Researcher: A lysine on a helix, ringed by antibody side chains, marks this site on the Planctomycetota UPF0235 protein KS4_10120. The binder is an antibody Fv.

The target sequence: MTESPHIITQPDDTTLLVRIKVVPNASRTKIVGRLGDRIKIAVAAPPEAGKANKQIIALLAKTLKLPKKQIEIDTGHTQPQKTIRINTLTPATAHDLLKSHLKTK

The starting antibody: VH: QVQLQESGPGLVKPSQTLSLTCTVSAYSISSSRVWNWIRQHPGKGLEWIGYITNEGRTSYNPSLKSRVTISRDTSKNQFSLKLSSVTAADTAVYYCARDSPKTVLASWGQGTTLTVSS VL: DIQMTQSPSSLSASVGDRVTITCRASQNVYNGLAWYQQKPGKVPKPLIYSATKLQSGVPSRFSGSGSGTDFTLTISSLQPEDVATYFCHQDRPDHETFGAGTKLELK

A model of the two together, with the target as the first chain:
Amino acid sequence: MTESPHIITQPDDTTLLVRIKVVPNASRTKIVGRLGDRIKIAVAAPPEAGKANKQIIALLAKTLKLPKKQIEIDTGHTQPQKTIRINTLTPATAHDLLKSHLKTK
Amino acid sequence: QVQLQESGPGLVKPSQTLSLTCTVSAYSISSSRVWNWIRQHPGKGLEWIGYITNEGRTSYNPSLKSRVTISRDTSKNQFSLKLSSVTAADTAVYYCARDSPKTVLASWGQGTTLTVSS
Amino acid sequence: DIQMTQSPSSLSASVGDRVTITCRASQNVYNGLAWYQQKPGKVPKPLIYSATKLQSGVPSRFSGSGSGTDFTLTISSLQPEDVATYFCHQDRPDHETFGAGTKLELK
Repeated sequence: MTESPHIITQPDDTTLLVRIKVVPNASRTKIVGRLGDRIKIAVAAPPEAGKANKQIIALLAKTLKLPKKQIEIDTGHTQPQKTIRINTLTPATAHDLLKSHLKTK
Repeated sequence: QVQLQESGPGLVKPSQTLSLTCTVSAYSISSSRVWNWIRQHPGKGLEWIGYITNEGRTSYNPSLKSRVTISRDTSKNQFSLKLSSVTAADTAVYYCARDSPKTVLASWGQGTTLTVSS
Repeated sequence: DIQMTQSPSSLSASVGDRVTITCRASQNVYNGLAWYQQKPGKVPKPLIYSATKLQSGVPSRFSGSGSGTDFTLTISSLQPEDVATYFCHQDRPDHETFGAGTKLELK
């Protein structure tokens, strides 16, 4: 079984787009794993848009070893299904770090 | 290709609020990544003041955070700095700068001098 | 908050000399380090990004090395137009920091 080509896409040499599904009100904020064509991310915040989004950005910045300013909500600011834009000079490294979290559950 | 131009009052009295604007041309501030303010005191080094992203998220130098607001006006393709309660220590050349996809602080304005004097 | 210790604060060198300027970060900044050149009366311009990568249009005598906490800018053969102040800059984690600068002069 190959990895879904839609979870992580690279539109140019400095950008990754990542499809996620957010689960709010979790006990802690973490990358859970693959959920269909998305990465499931649990957040320890209520569903209010700004709080969950800040935790997602902080989590991904830490996971990818990138500054928060390079992580954006591309689409779905107020929706549980979001696309994240990751702006990086090392998209392959960022892809590999994310890919380690795409294990089948 | 992107051009940045600072504008402001040049002279401000102590305790007033400094207000500077950076006008961006040849590029939309809604489609770029990070927009910065930096300053340089006379004969001294560079100090990062803060940034605003294309989404409107800000980050500020902790030493200035209580006095700083960075905002944007996408209809005018501008972003602005407000620094409250200025003192003589705030006298500096103020720069706006943009990150590119590859280079942090890739494009700089020409700078505008602010003097705080009674 | 990350402190950037840049050394030396100033130096004099002759045309043709190899010049080395260092920056040390108080915490791991990975490759989030850049170098800027500011000639007298001019605005800073980027030289090196991502610690080691040469900015387009910058002469190849400039190079950057290091990762993590220890970084070096090298000018392999100093030219008269290289008289400037050099700054390192880090953008990891949330708050950005410049080194204090190194003023480079000709002997």

Modeller: That lysine is K69. It forms salt bridges with heavy D99, light D91 and light E96, while heavy V34 and heavy Y51 rest against it. Numbering is sequential along each chain, and residues not labelled heavy or light are the target's. Every structure here, like every gain or loss in binding, is a computational estimate rather than a measurement.

Researcher: Would heavy V34T, heavy E55D and heavy R57I be worth keeping for predicted binding?

Modeller: Yes, predicted binding improves, and this becomes the parent sequence, the basis for further edits and comparisons. Heavy E55 lies near the like-charged E72; the shorter aspartate keeps its hydrogen bond to the I73 backbone and adds one to H77. Heavy I57 gives up arginine's backbone bonds but lies against K54 and target I57, and heavy T34 still meets K69. Reduced repulsion may help, though no edit is isolated.

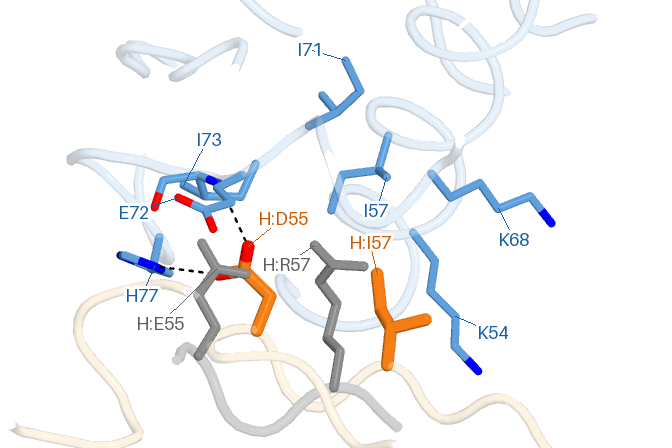
Heavy E55D and heavy R57I near target K54, I57, E72, I73 and H77, with old side chains gray, new ones orange and target residues blue. Each close-up shows one of several predicted models, with close polar atoms joined by dashes; the text goes by what most predictions agree on, which may be fewer bonds.

Researcher: Do heavy S31G, light K53E and light D91N sacrifice modelled binding strength?

Modeller: Yes, modelled strength falls sharply, and no reliable complex emerges. Neutral asparagine cannot reproduce the salt bridge from light D91 to K69, a plausible cause, although the other edits alter positions near R85 and L89.

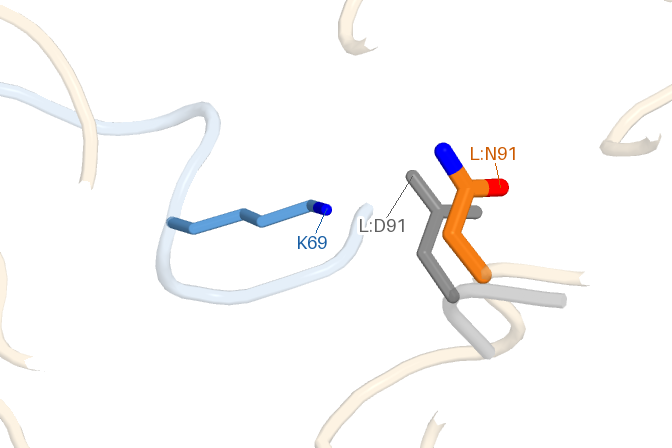
Light D91N beside target K69.

Researcher: Are heavy Y51M, heavy D55G and light S50Q predicted to reduce binding?

Modeller: Yes, greatly, and the antibody's placement becomes uncertain. The edits remove a ring lying against K69 and a side chain contacting target I57, I73 and H77. Either loss could matter.

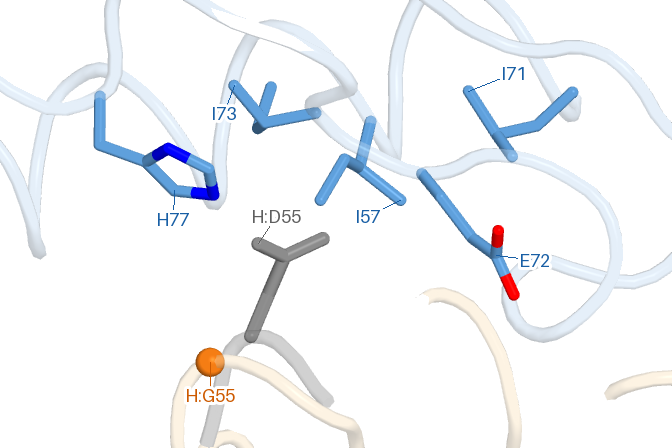
Heavy D55G, overlaid on the parent's pose, near target I57, I73 and H77.

Researcher: Would heavy R33Y, heavy D55M and heavy K102A be expected to mature affinity?

Modeller: No, predicted affinity erodes badly. Methionine cannot make the polar bonds of heavy D55, and two positive charges vanish, but without a trustworthy structure the cause stays open.

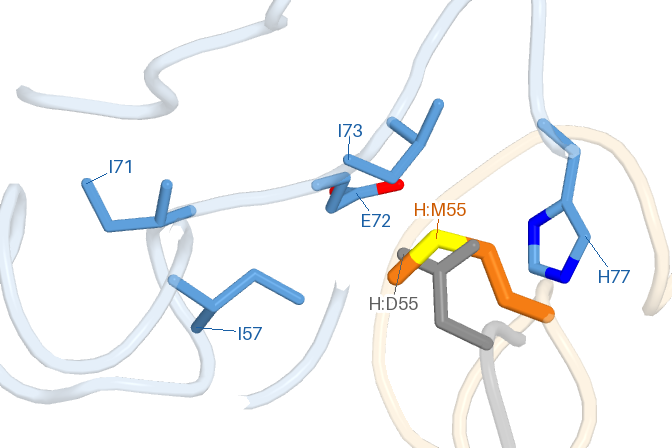
Heavy D55M near target I57, E72, I73 and H77.

Researcher: If heavy S32P, light Y49H and light R92F were adopted, would they be worth keeping?

Modeller: No, computed binding declines steeply. Proline lacks the hydrogen bonds heavy S32 makes to E72 and R85, and light H49 only grazes L89, where tyrosine sits snugly. Light F92 meets K65 and L66 instead of P67. The lost hydrogen bonds may contribute.

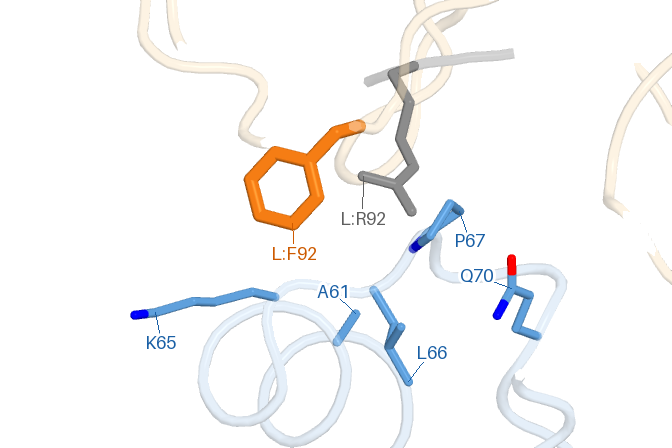
Light R92F near target K65, L66 and P67.

Researcher: Do heavy D99L, light K53R and light P93K cost any predicted strength?

Modeller: Yes, predicted strength drops. In the parent sequence heavy D99 only brushes K69; leucine makes fuller contact but offers no countercharge, which may suit a lysine poorly. Neither light edit gains a firm contact. Elsewhere, heavy S32 loses its bond to E72, and heavy D55 its bond to I73.

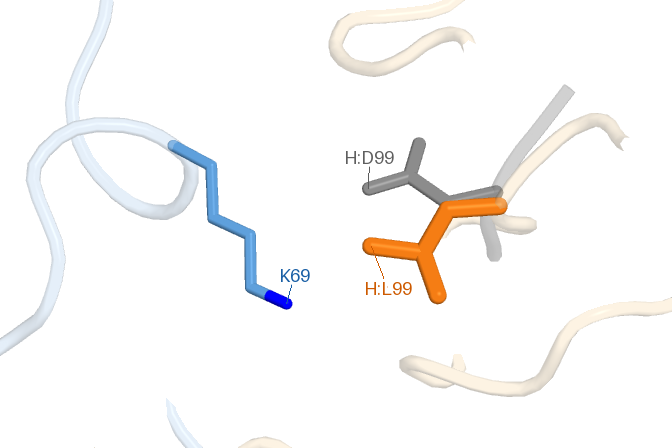
Heavy D99L beside target K69.

Researcher: Does the step with heavy D99E, heavy T103N and light V29I reduce modelled binding?

Modeller: No, modelled binding increases, giving a new parent sequence. Heavy E99 forms a salt bridge with K69, probably because glutamate reaches farther than aspartate. Heavy N103 hydrogen-bonds to Q70, where threonine simply rests, while light I29, like the valine, has no steady contact. Heavy R33 gains bonds to the K69 and I71 backbones. The two bonds lost in the previous step go here too, so their loss alone seems not to explain that decline.

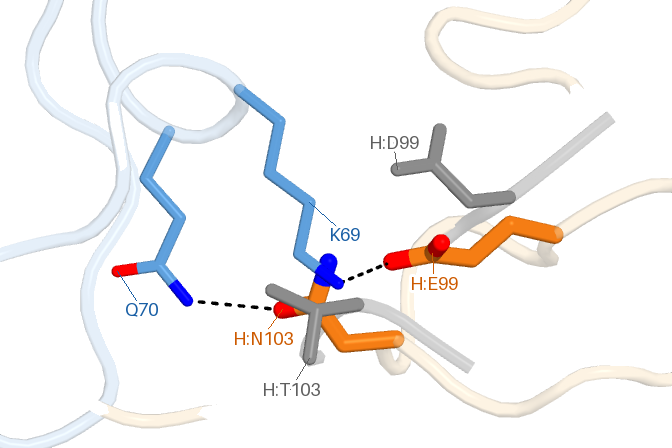
Heavy T103N and heavy D99E beside target K69 and Q70.

Researcher: Would heavy T58D, light N31H and light D94Y count as affinity-maturing in the predictions?

Modeller: No, computed affinity erodes. Light D94 touches P67 and holds K68 by a salt bridge and a bond to its backbone; tyrosine leaves these for K62, possibly a poor trade. Heavy D58 keeps its backbone bond to K68, and light H31 loses only faint contacts.

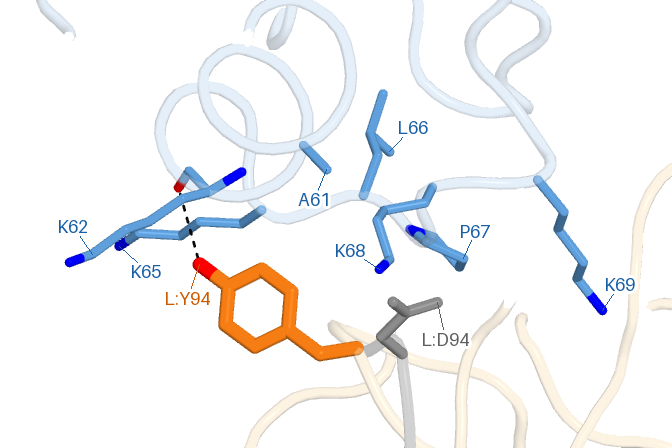
Light D94Y near target K62, P67 and K68.

Researcher: Are heavy I57V, light Y30N and light D94Q worth adopting?

Modeller: No, predicted binding is far weaker. Heavy V57 keeps the same neighbours, so suspicion falls on the light chain: light Q94 lets go of P67 and K68, and light N30 loses tyrosine's contact with T93.

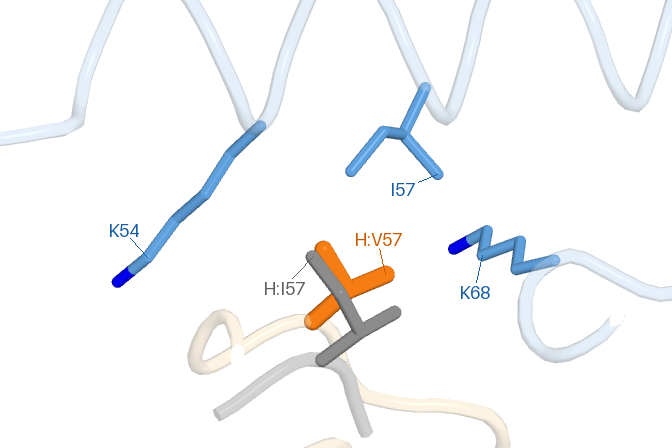
Heavy I57V beside target K54, I57 and K68.

Researcher: Do heavy T34R, light D91E and light D94N sacrifice computed strength?

Modeller: Yes, a great deal, and no dependable complex is predicted. Arginine brings bulk and positive charge to a position touching K69, light E91 lengthens an acid that already reaches that lysine, and light N94 removes a charge beside K68. Crowding or charge mismatch could be responsible.

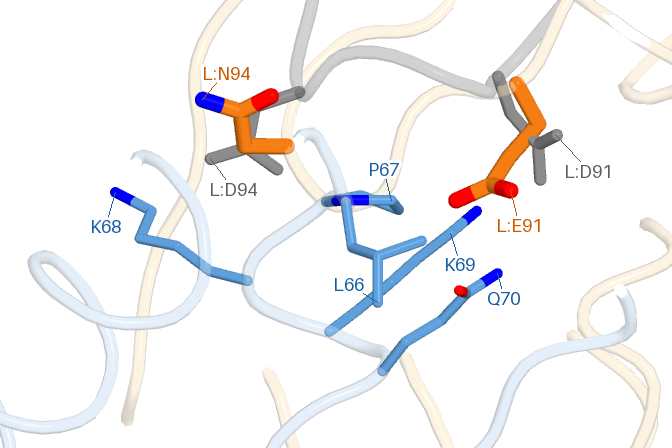
Light D94N and light D91E, overlaid on the parent's pose, near target P67, K68 and K69.

Researcher: Do heavy Y51W, heavy S59D and light N31T lower predicted binding?

Modeller: Yes, the predicted loss is large. Tryptophan still lies against K69 but lacks the hydrogen bond from heavy Y51 to its backbone. The other edited positions have only glancing contacts. Bonds from heavy T58 to K68 and heavy N103 to Q70 also disappear, suggesting a disturbed fit.

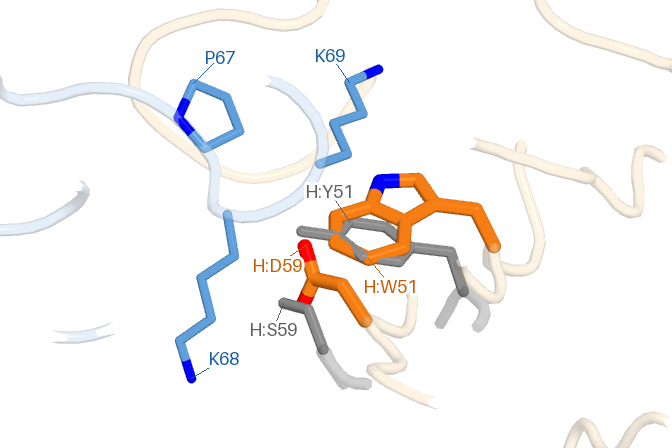
Heavy Y51W and heavy S59D near target P67, K68 and K69.

Researcher: Would heavy T34V, heavy N103G and light D91L mature modelled affinity?

Modeller: No, modelled affinity declines. Heavy V34 still meets K69, but light L91 forfeits the salt bridge to it, and heavy G103 the hydrogen bond to Q70. Those polar losses are the likelier explanation.

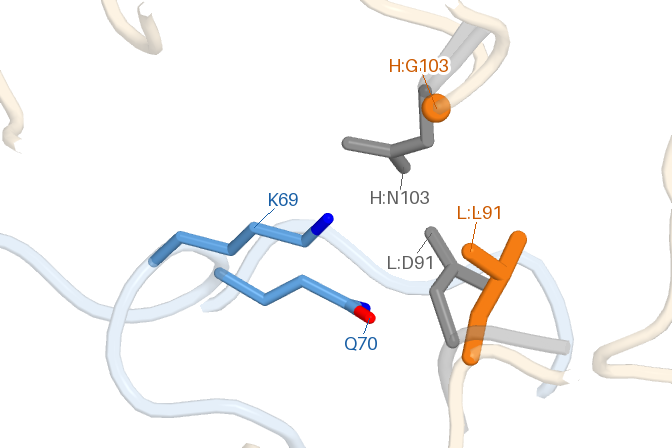
Light D91L and heavy N103G beside target K69 and Q70.

Researcher: If light N31Q, light G32E and light P93I went in, would they deserve to stay?

Modeller: Yes, predicted binding improves, and all three enter the parent sequence. Light E32 reaches L89, where glycine has no steady contact, while light Q31 and light I93 remain peripheral. Heavy Y51 adds a bond to the K68 backbone. These gains may outweigh the losses, which include the salt bridge from light D94 to K68.

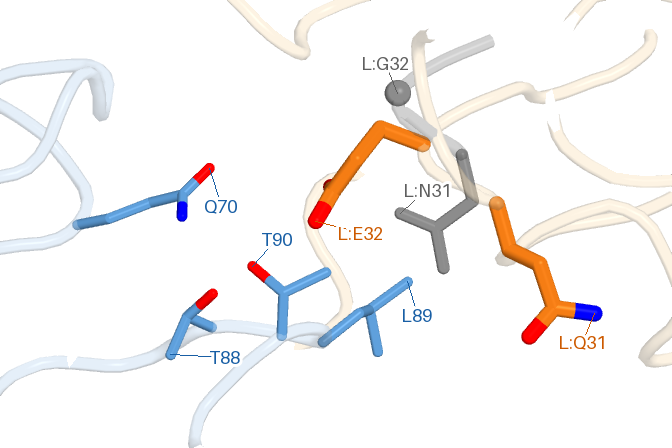
Light G32E and light N31Q near target Q70, T88, L89 and T90.

Researcher: Do heavy G56A, light Y30E and light S50G give up predicted strength?

Modeller: Yes, predicted strength plunges. Light E30 only skims T90, where tyrosine lies close, and heavy Y51 loses its bond to K68. The other edited positions stay marginal, and new bonds appear elsewhere, so the contacts do not fully explain the size of the drop.

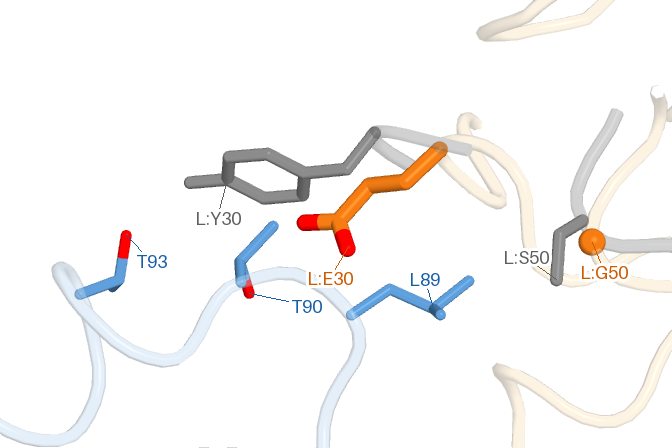
Light Y30E and light S50G near target L89, T90 and T93.

Researcher: Do heavy Y51H, heavy I57D and light S50W reduce computed binding?

Modeller: Yes, computed binding is much reduced. Light W50 spreads across T14, Q70, N87, T88 and L89, far more than serine touches. However, heavy H51 loses the bonds to the K68 and K69 backbones, and heavy D57 nearly abandons the patch that isoleucine covers. The added surface apparently fails to compensate.

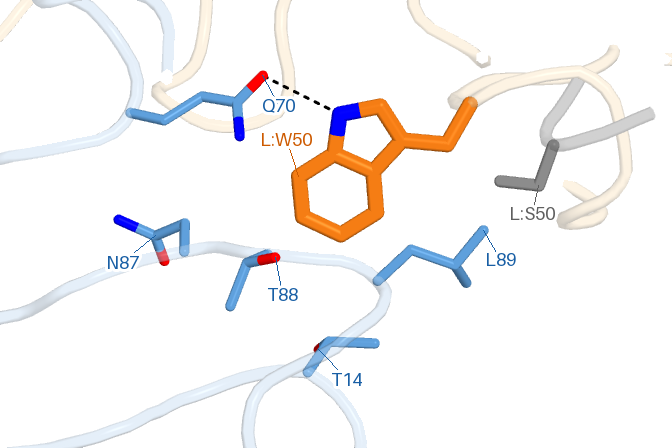
Light S50W near target T14, Q70, N87, T88 and L89.

Researcher: Would heavy Y51D, heavy P101V and light D91E be predicted to mature affinity?

Modeller: No, predicted affinity erodes severely, with no convincing placement on the target. Heavy P101 is only lightly engaged with N87, whereas the other edits replace two partners of K69. Acidic side chains alone seem insufficient there without a suitable shape.

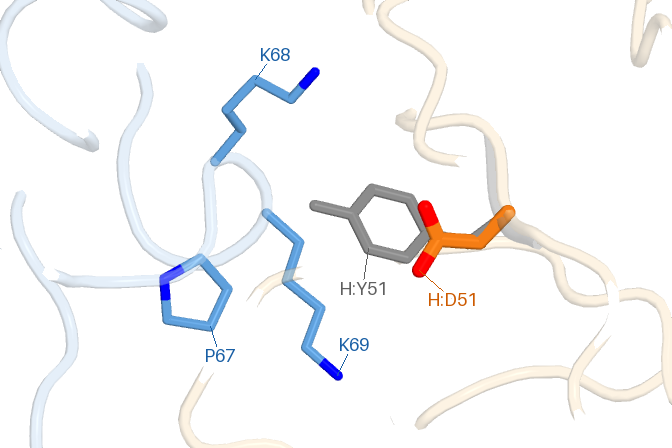
Heavy Y51D, overlaid on the parent's pose, near target P67, K68 and K69.

Researcher: Which design comes out best overall?

Modeller: The one carrying heavy V34T, E55D, R57I, D99E and T103N with light V29I, N31Q, G32E and P93I. It is predicted to bind far better than the start, and its interface is modelled with confidence.

Its sequence: VH: QVQLQESGPGLVKPSQTLSLTCTVSAYSISSSRTWNWIRQHPGKGLEWIGYITNDGITSYNPSLKSRVTISRDTSKNQFSLKLSSVTAADTAVYYCARESPKNVLASWGQGTTLTVSS VL: DIQMTQSPSSLSASVGDRVTITCRASQNIYQELAWYQQKPGKVPKPLIYSATKLQSGVPSRFSGSGSGTDFTLTISSLQPEDVATYFCHQDRIDHETFGAGTKLELK

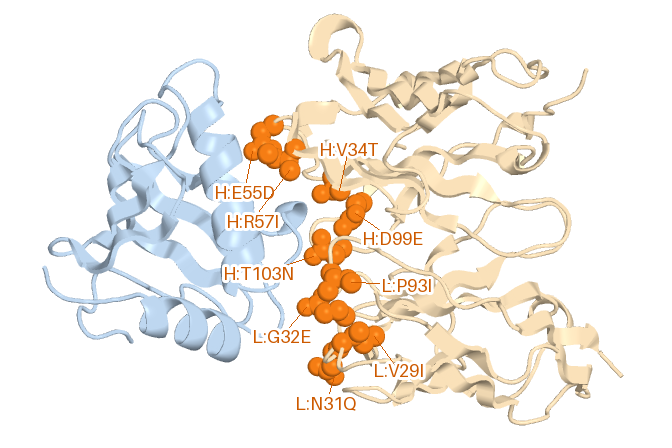
The whole final complex, with the target pale blue, the antibody pale orange and side chains that differ from the start as orange spheres.

Researcher: What does this target want from a binder?

Modeller: The edits come in groups, so individual preferences are inferences. The predictions favor surrounding K69 with acids of suitable reach, namely heavy E99, light D91 and light E96, alongside the small heavy T34 and heavy T53. They also favor hydrogen bonds to the target backbone at K68, K69 and I71, supplied between them by heavy Y51, heavy R33 and light D94. At the edges, they favor hydrophobic heavy I57 against target K54, I57 and K68, light E32 against L89, and aromatic light Y30 and hydrogen-bonding light R92 at T90.

Every step replacing heavy Y51, heavy D55, light Y30, light D91 or light D94 lowers predicted binding, even with similar residues. The predictions therefore argue against disturbing those positions, crowding K69, or trading its polar partners for more contact elsewhere.